Recognition of a Fur family zinc uptake regulator by a minibinder

The surface covered by this 69-residue minibinder is formed mainly by helices and loops of its target, a Fur family zinc uptake transcriptional regulator from Pseudoteredinibacter. Adjacent prolines and nearby tyrosines make a largely nonpolar patch, bordered by threonines and mostly basic side chains. All structures and binding changes described here come from computation, and none has been observed experimentally.

Target sequence: MLSKMDAPAAHPDHDHQACIDAALNTARELCREKQQKLTKTREKVLRLIWDSHRPVGAYTIMDSLAEGEQKRIAPPTVYRALDFLLELGLIHRINSLNAYIGCQDPSHEHHCYFLICTSCNLAIEVDPGGFQGAVGKLQKNSGFDIRQQNMELSGMCQHCLETAGD

Starting binder sequence: GKFIEKAFKEMRKEFGKRFTEKDMNFIVKGIKNNPELVEEWVEEMKEDFPEEMVEKFKKIFERLRKILQ

The predicted pose of the binder on its target:
Amino acid sequence: MLSKMDAPAAHPDHDHQACIDAALNTARELCREKQQKLTKTREKVLRLIWDSHRPVGAYTIMDSLAEGEQKRIAPPTVYRALDFLLELGLIHRINSLNAYIGCQDPSHEHHCYFLICTSCNLAIEVDPGGFQGAVGKLQKNSGFDIRQQNMELSGMCQHCLETAGD
Amino acid sequence: GKFIEKAFKEMRKEFGKRFTEKDMNFIVKGIKNNPELVEEWVEEMKEDFPEEMVEKFKKIFERLRKILQ
């Protein structure tokens, strides 16, 4: 049955290669605009992070780079590449997992809201929705100029809930 | 030894707390098992780091290689 399950899904997991290609093209365009160089290592790191859409730690990235080229990239170089990608907004860090995911909309600032499944480690970036209203009130009442928001919400994704259900 | 500890502190200065003893062990074992990695690592770094930082890491890696012979 190809009913509603074939409807457009917001989550990129279903067309992985197209999502990777789009992310790489966005990275190339952003680098061009900012007169930054998307080096071979930076591109490989970005590709590895997008490969599964689950958060990927630095050591997994290091191991994957070594496997593909039979040489090892030193940790400083991997961390430098991660900083570059974070600075450009091409990836996000999931602090609670000490891991990284690809950013689905690099032009979208100030909104690092994540849902994290404690069962399968699925991590999705979400629109803050009504939280922006609350943040706006906090900004108004405090006098702060809030320039960065990070929120990680842990729970169980729909798939894991259905698998664990009665 | 003492230079490995100094090298670790230098890496922590550049990368903060995310650079751990596991990362330092990765570097030490890599150099010990395959000394040619130093040249490969330095060449890769030239693309991503400023020249002065590349020179700093090069000196650290070369000194580690001599110590680990």
């Amino acid at each position: 049955m190809l009913s509603k399950m074939d409807a457009p899904a917001a989550h990129p997991d279903h067309d992985h290669q197209a999502c990777i290609d789009a992310a790489l093209n966005t990275a190339r365009e952003l680098c061009r605009e900012k007169q930054q160089k998307l080096t071979k290592t930076r591109e490989k790191v970005l590709r590895l992070i997008w490969d599964s859409h689950r958060p990927v730690g630095a050591y997994t990235i290091m191991d994957s780079l070594a496997e593909g080229e039979q040489k090892r990239i030193a940790p400083p170089t991997v961390y430098r590449a991660l900083d570059f990608l974070l600075e450009l907004g091409l990836i996000h860090r999931i602090n609670s997992l000490n891991a990284y995911i690809g950013c689905q909309d690099p032009s979208h600032e100030h909104h690092c809201y994540f849902l994290i499944c404690t069962s399968c480690n699925l991590a999705i970036e979400v629109d803050p929705g009504g939280f922006q209203g609350a943040v706006g009130k906090l900004q108004k009442n405090s006098g702060f100029d809030i320039r960065q928001q990070n929120m990680e919400l842990s729970g169980m994704c729909q798939h894991c809930l259905e698998t664990a259900g009665d | 030894g003492k230079f490995i500890e100094k090298a670790f502190k230098e890496m922590r200065k550049e990368f903060g707390k995310r650079f751990t003893e596991k990362d330092m062990n990765f570097i030490v074992k890599g150099i010990k098992n395959n000394p040619e990695l130093v040249e490969e690592w330095v060449e890769e770094m030239k693309e991503d780091f400023p020249e002065e930082m590349v020179e700093k890491f090069k000196k650290i890696f070369e000194r580690l290689r001599k110590i680990l012979q």

In the starting complex, binder residues M11, F15, I27, M45 and F49 gather around target P76, while binder D23 hydrogen-bonds to target Y59 and Y79. Each variant is compared with the reference, the best design up to that point. Mutations always refer to the binder, and the partners they touch belong to the target.

The mutation F49→R replaces a loop phenylalanine that lies against P76, T77 and R80. The variant is predicted to bind much more weakly. The arginine keeps only the contact with R80, bringing like charges together, and several polar interactions elsewhere disappear. Lost nonpolar packing and repulsion probably both contribute.

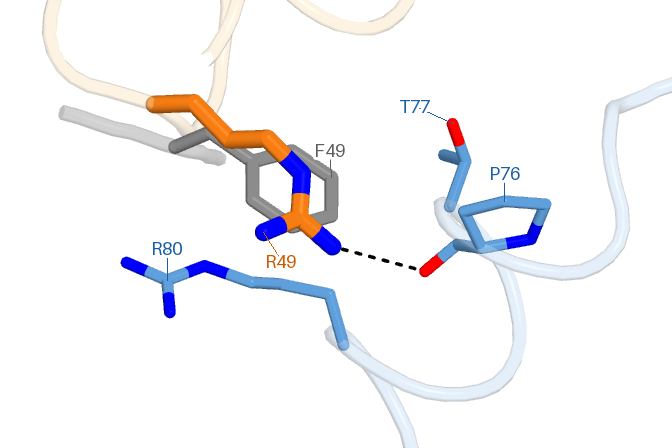
F49→R beside target P76, T77 and R80, with the old side chain gray, the new one orange and target residues blue. The close-ups each come from a single predicted structure, whose polar contacts are dashed; only those that persist from model to model count as bonds in the text.

F61→Y adds a hydroxyl to a helix 4 residue with no stable target contact. The modelled interface improves, and this variant becomes the reference. The tyrosine grazes A74 and P76, and binder F57 now meets P76, although binder M45 leaves it and binder T20 and E44 lose hydrogen bonds. A subtle repacking around the proline may account for the gain.

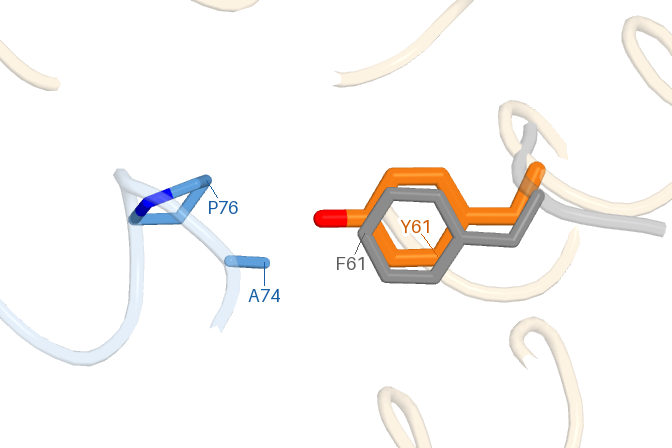
F61→Y with target A74 and P76.

In helix 3, M45→A shortens a methionine that now only brushes T77. The change is predicted to be neutral and is not retained. Alanine makes a similarly marginal contact while other contacts rearrange, suggesting that the long side chain contributes little.

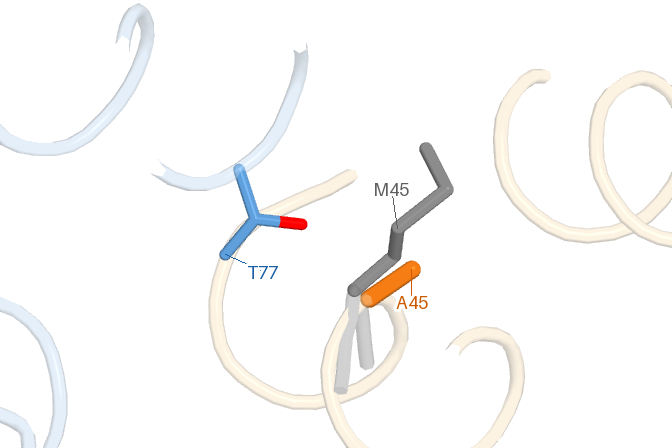
M45→A with target T77.

G30→A, at a helix 2 glycine just reaching R72, is combined with F49→L, at the ring covering P76, T77 and R80. The pair is computed to be strongly unfavorable. Alanine makes no lasting contact, leucine reaches only R80, and binder D48 loses its backbone hydrogen bond to R80. Neither mutation is isolated, but leucine gives up the same packing as arginine did, so nonpolar character alone may not suffice at position 49.

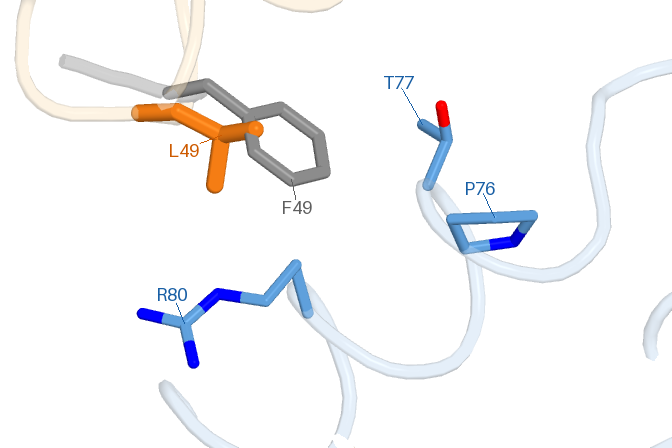
F49→L with target P76, T77 and R80.

G30→S and M45→L alter residues that lightly touch R72 and T77, respectively. This variant is predicted to bind more tightly, and both mutations enter the reference. Neither new side chain holds a target contact, though binder E47 regains a salt bridge with K37. The contacts offer no clear explanation, and the effect may lie within the binder's own fold.

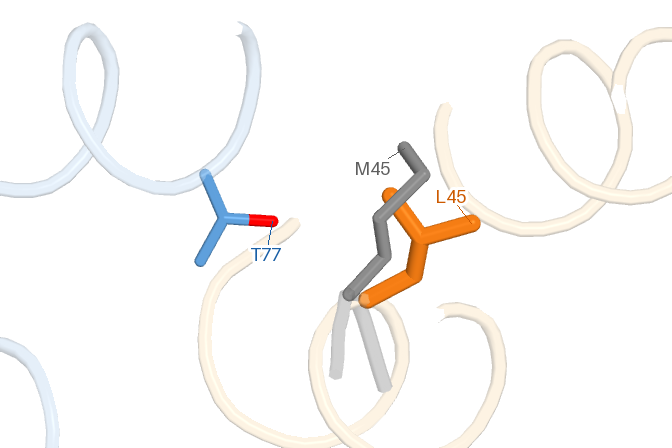
M45→L with target T77.

M11→H, E47→I and P50→L replace a helix 1 methionine resting on P76, the glutamate paired with K37, and a loop proline against R80. The modelled interface deteriorates. Histidine scarcely reaches P76, the other two new residues make no stable contact, and binder D23 loses its hydrogen bond to Y59. Any of these losses could be responsible.

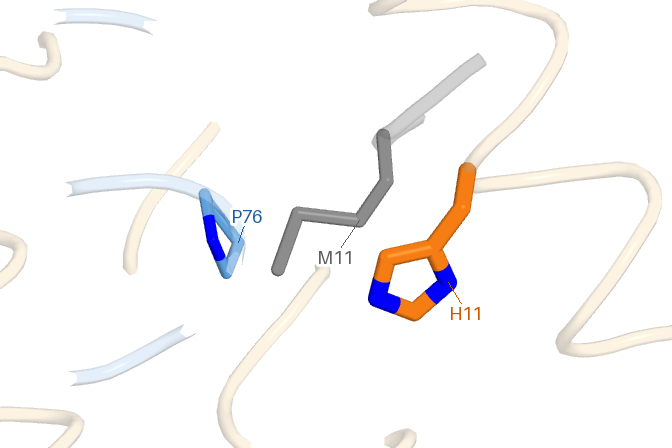
M11→H with target P76.

Another variant combines M11→F, K22→R in helix 2 and E44→D in helix 3, where the old residues lie against P76, Y59 and I73, respectively. The combination is predicted to be beneficial and becomes the reference. Phenylalanine and arginine keep the same partners, while aspartate trades I73 for a salt bridge with K71. Aromatic rings pack well on proline and a carboxylate suits this basic loop, but the contributions cannot be separated.

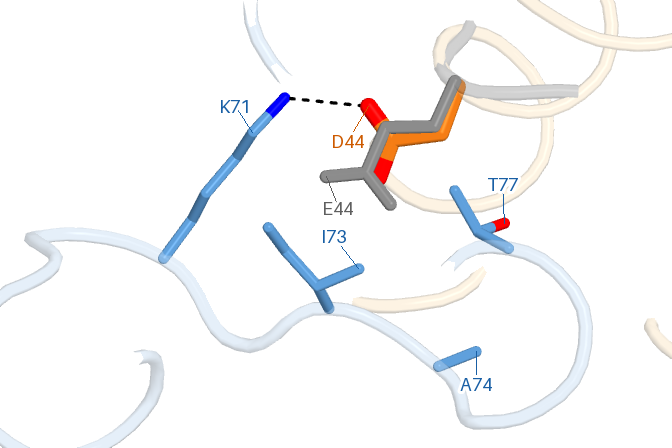
E44→D with target K71, I73, A74 and T77.

P50→Y puts an aromatic ring in place of the proline, which in this reference only skims R80. Predicted binding is essentially unchanged, and proline stays. Tyrosine also skims R80, so its bulk apparently finds little extra surface.

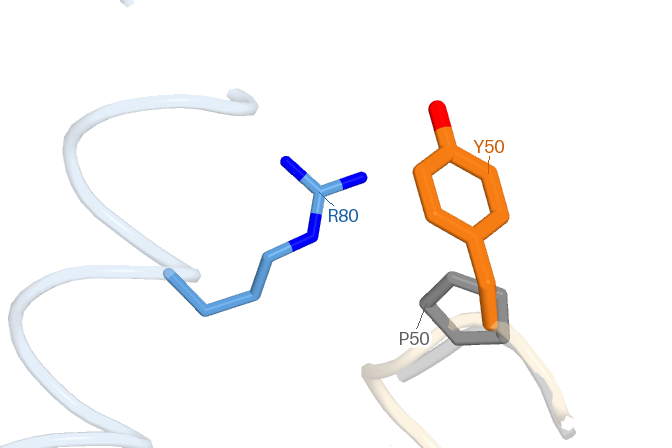
P50→Y with target R80.

K17→D reverses the charge of a loop residue with no regular partner on the target. The mutation is predicted to be neutral and is set aside. Aspartate finds no partner either, and is presumably too distant to benefit from the basic border.

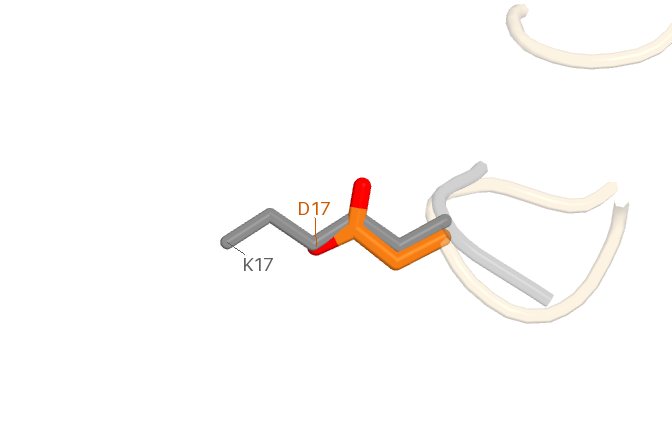
K17→D, with no target residue near enough to draw.

K2→G removes a side chain at the start of helix 1, away from the interface. Computed binding holds level, and the reference stands. Glycine likewise touches nothing on the target.

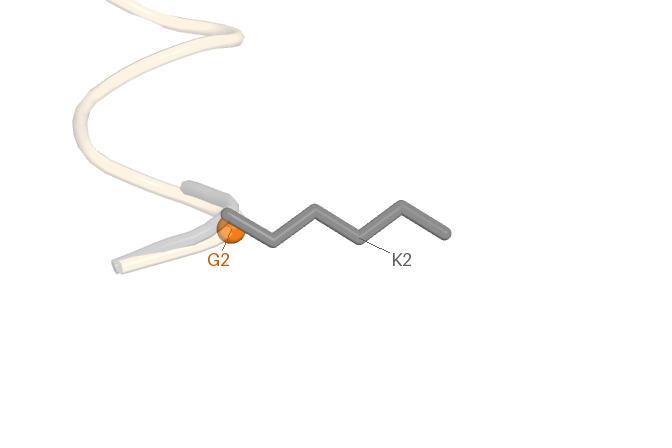
K2→G, with no target residue close enough to show.

R18→A and E40→A truncate two charged residues. In its loop, R18 lies on Y79, makes a backbone hydrogen bond to it and pairs with D83, although it also approaches the like-charged R93; E40, in helix 3, hardly touches K71. The variant is predicted to bind more weakly. The binder shifts on the target, A18 makes a backbone hydrogen bond to R80, A40 grazes R72, and binder F11 and F15 leave P76. R18 plausibly helps fix the orientation, though it is not tested alone.

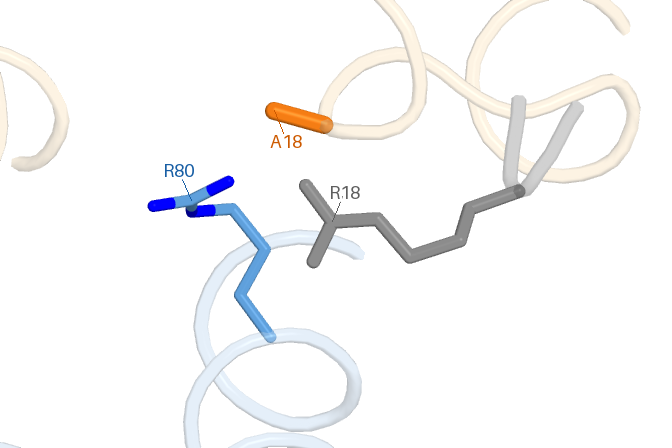
R18→A with target R80, the old binder superimposed on the new pose.

K6→E reverses a charge in helix 1 at a position that does not engage the target. The modelled interface is neither better nor worse, so lysine remains. The glutamate also stays out of contact.

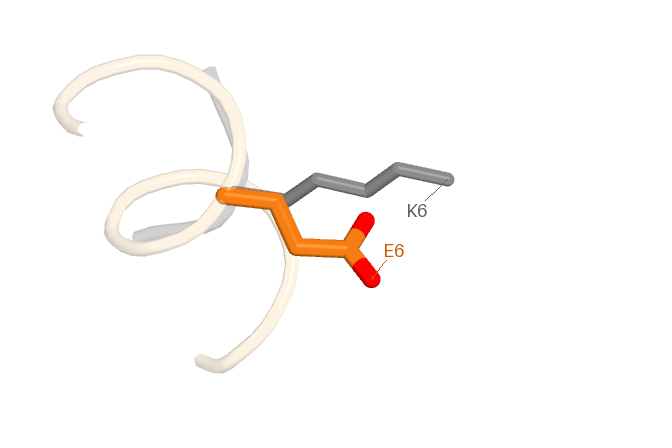
K6→E, with no target residue within drawing range.

K2→G and E14→D, both at noncontacting helix 1 positions, accompany D48→E in helix 3. D48 packs against and hydrogen-bonds to T39, and makes backbone hydrogen bonds with R42 and R80. The set is predicted to be neutral and is not adopted. Glutamate preserves these interactions and adds a salt bridge with R42, while the other positions stay clear. The cost of ordering a longer side chain may offset the new ion pair.

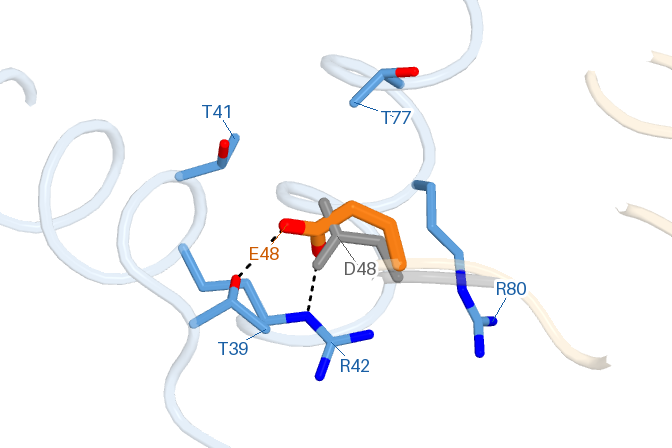
D48→E with target T39, T41, R42, T77 and R80.

A7→Q and E14→D change two helix 1 residues that lack target contacts. No appreciable change in binding is computed, and neither is kept. The replacements also make no contact, consistent with this side of the helix lying outside the interface.

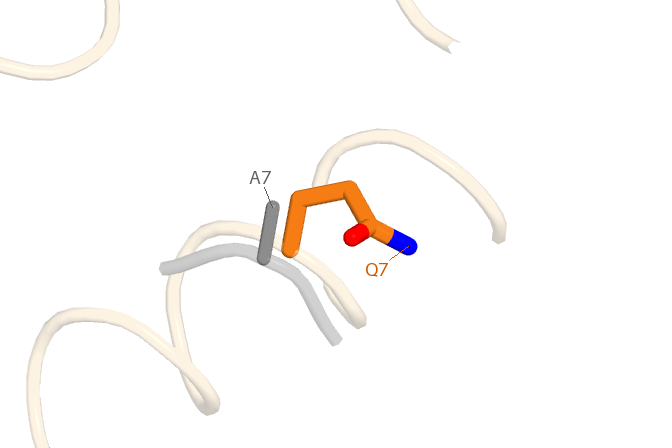
A7→Q, with no target residue nearby to draw.

D48→E, at the aspartate engaging T39, R42 and R80, is next joined by K9→R in helix 1 and E52→K in helix 4, both off the interface. The variant is predicted to bind about as well as the reference, which is retained. E48 again pairs with R42 and binder R18 now packs against R93, with no evident net benefit.

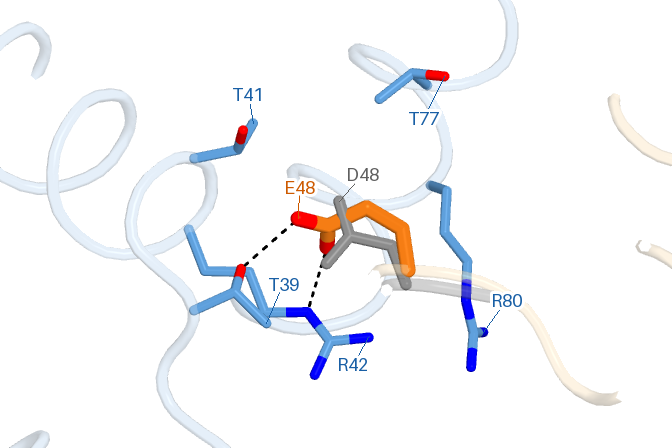
D48→E among target T39, T41, R42, T77 and R80.

F19→Y, F49→L and Y61→G alter three aromatic residues near P76. In the loop after helix 1, F19 covers P76 and Y79; F49 spans P76, T77 and R80; and Y61 grazes A74 and P76. The modelled interface deteriorates sharply. Y19 keeps its partners, but L49 again reaches only R80 and G61 loses touch with the target. The recurring loss at position 49 is a likely cause, and glycine may also destabilize helix 4.

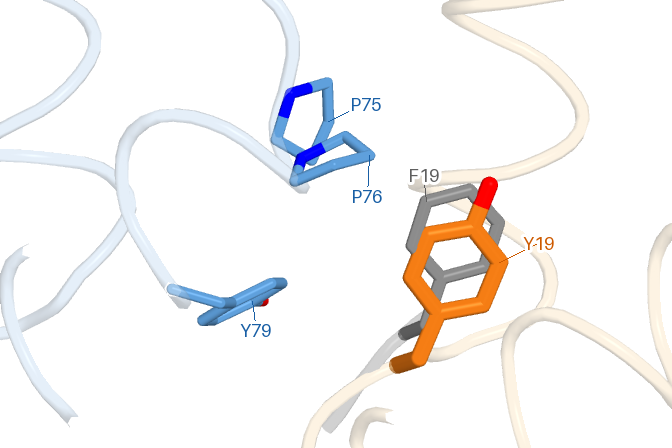
F19→Y with target P75, P76 and Y79.

F11→L, I27→V and D44→S shrink the ring on P76, a helix 2 side chain on P75 and P76, and the partner of K71. Together they are predicted to be strongly deleterious. Leucine and valine fall short of the target, and serine rests against T77 with the salt bridge gone. Thinner packing over the prolines and the lost charge pair are both plausible causes.

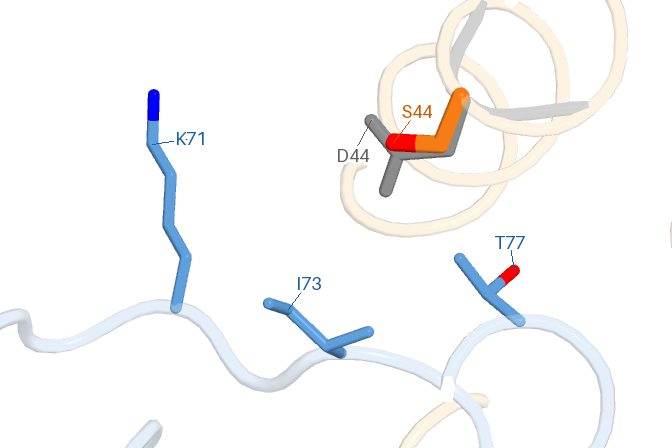
D44→S with target K71, I73 and T77.

N33→E, at a helix 2 residue without a stable contact, is paired with D48→E, at the aspartate that meets T39, R42 and R80. The predicted effect is neutral, leaving the reference in place. E33 forms a salt bridge with R72 and E48 one with R42. Such peripheral ion pairs may do little more than repay the cost of displacing water.

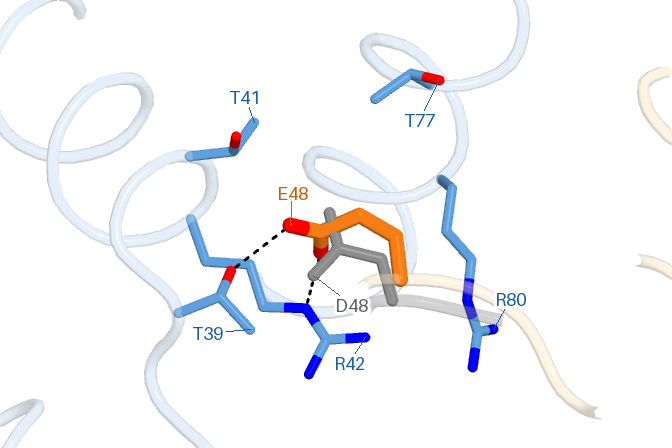
D48→E alongside target T39, T41, R42, T77 and R80.

The best design overall carries M11→F, K22→R, G30→S, E44→D, M45→L and F61→Y. It is predicted to bind much more tightly than the starting design, and its interface is modelled with confidence.

Final binder sequence: GKFIEKAFKEFRKEFGKRFTERDMNFIVKSIKNNPELVEEWVEDLKEDFPEEMVEKFKKIYERLRKILQ

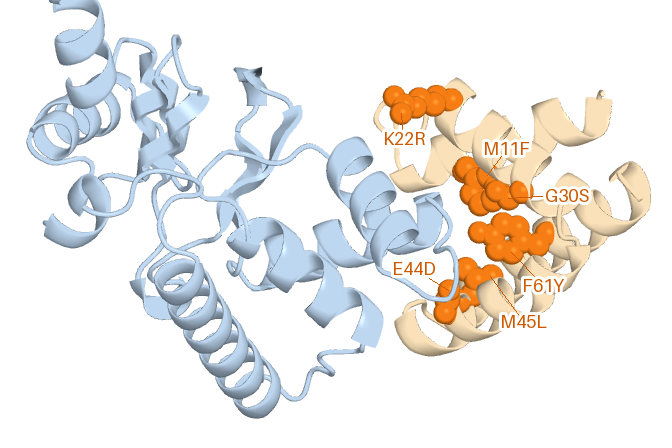
The final complex, with the target pale blue, the binder pale orange and side chains that differ from the start as orange spheres.

For this target, the predictions favor large nonpolar side chains around P75, P76 and Y79, supplied by binder F11, F15, F19, F26, I27 and F49, with tyrosine preferred to phenylalanine at nearby position 61. Phenylalanine at 49 has the strongest support, since every variant lacking it is predicted to bind much more weakly. Around this center, the best model places binder R18 against target Y79 and D83, D44 against K71, and an acidic residue at 48 against T39. Binder T20, D23 and W41 add hydrogen bonds to target Y59, Y79 and the R72 backbone, although these three positions are never varied.

The predictions argue against positive charge at position 49 beside target R80 and, from combined mutations only, against shortening the side chains over the prolines or removing R18. Extra salt bridges with target R42 and R72, and the tested changes at binder positions 2, 6, 7, 9, 14, 17 and 52, bring no computed gain.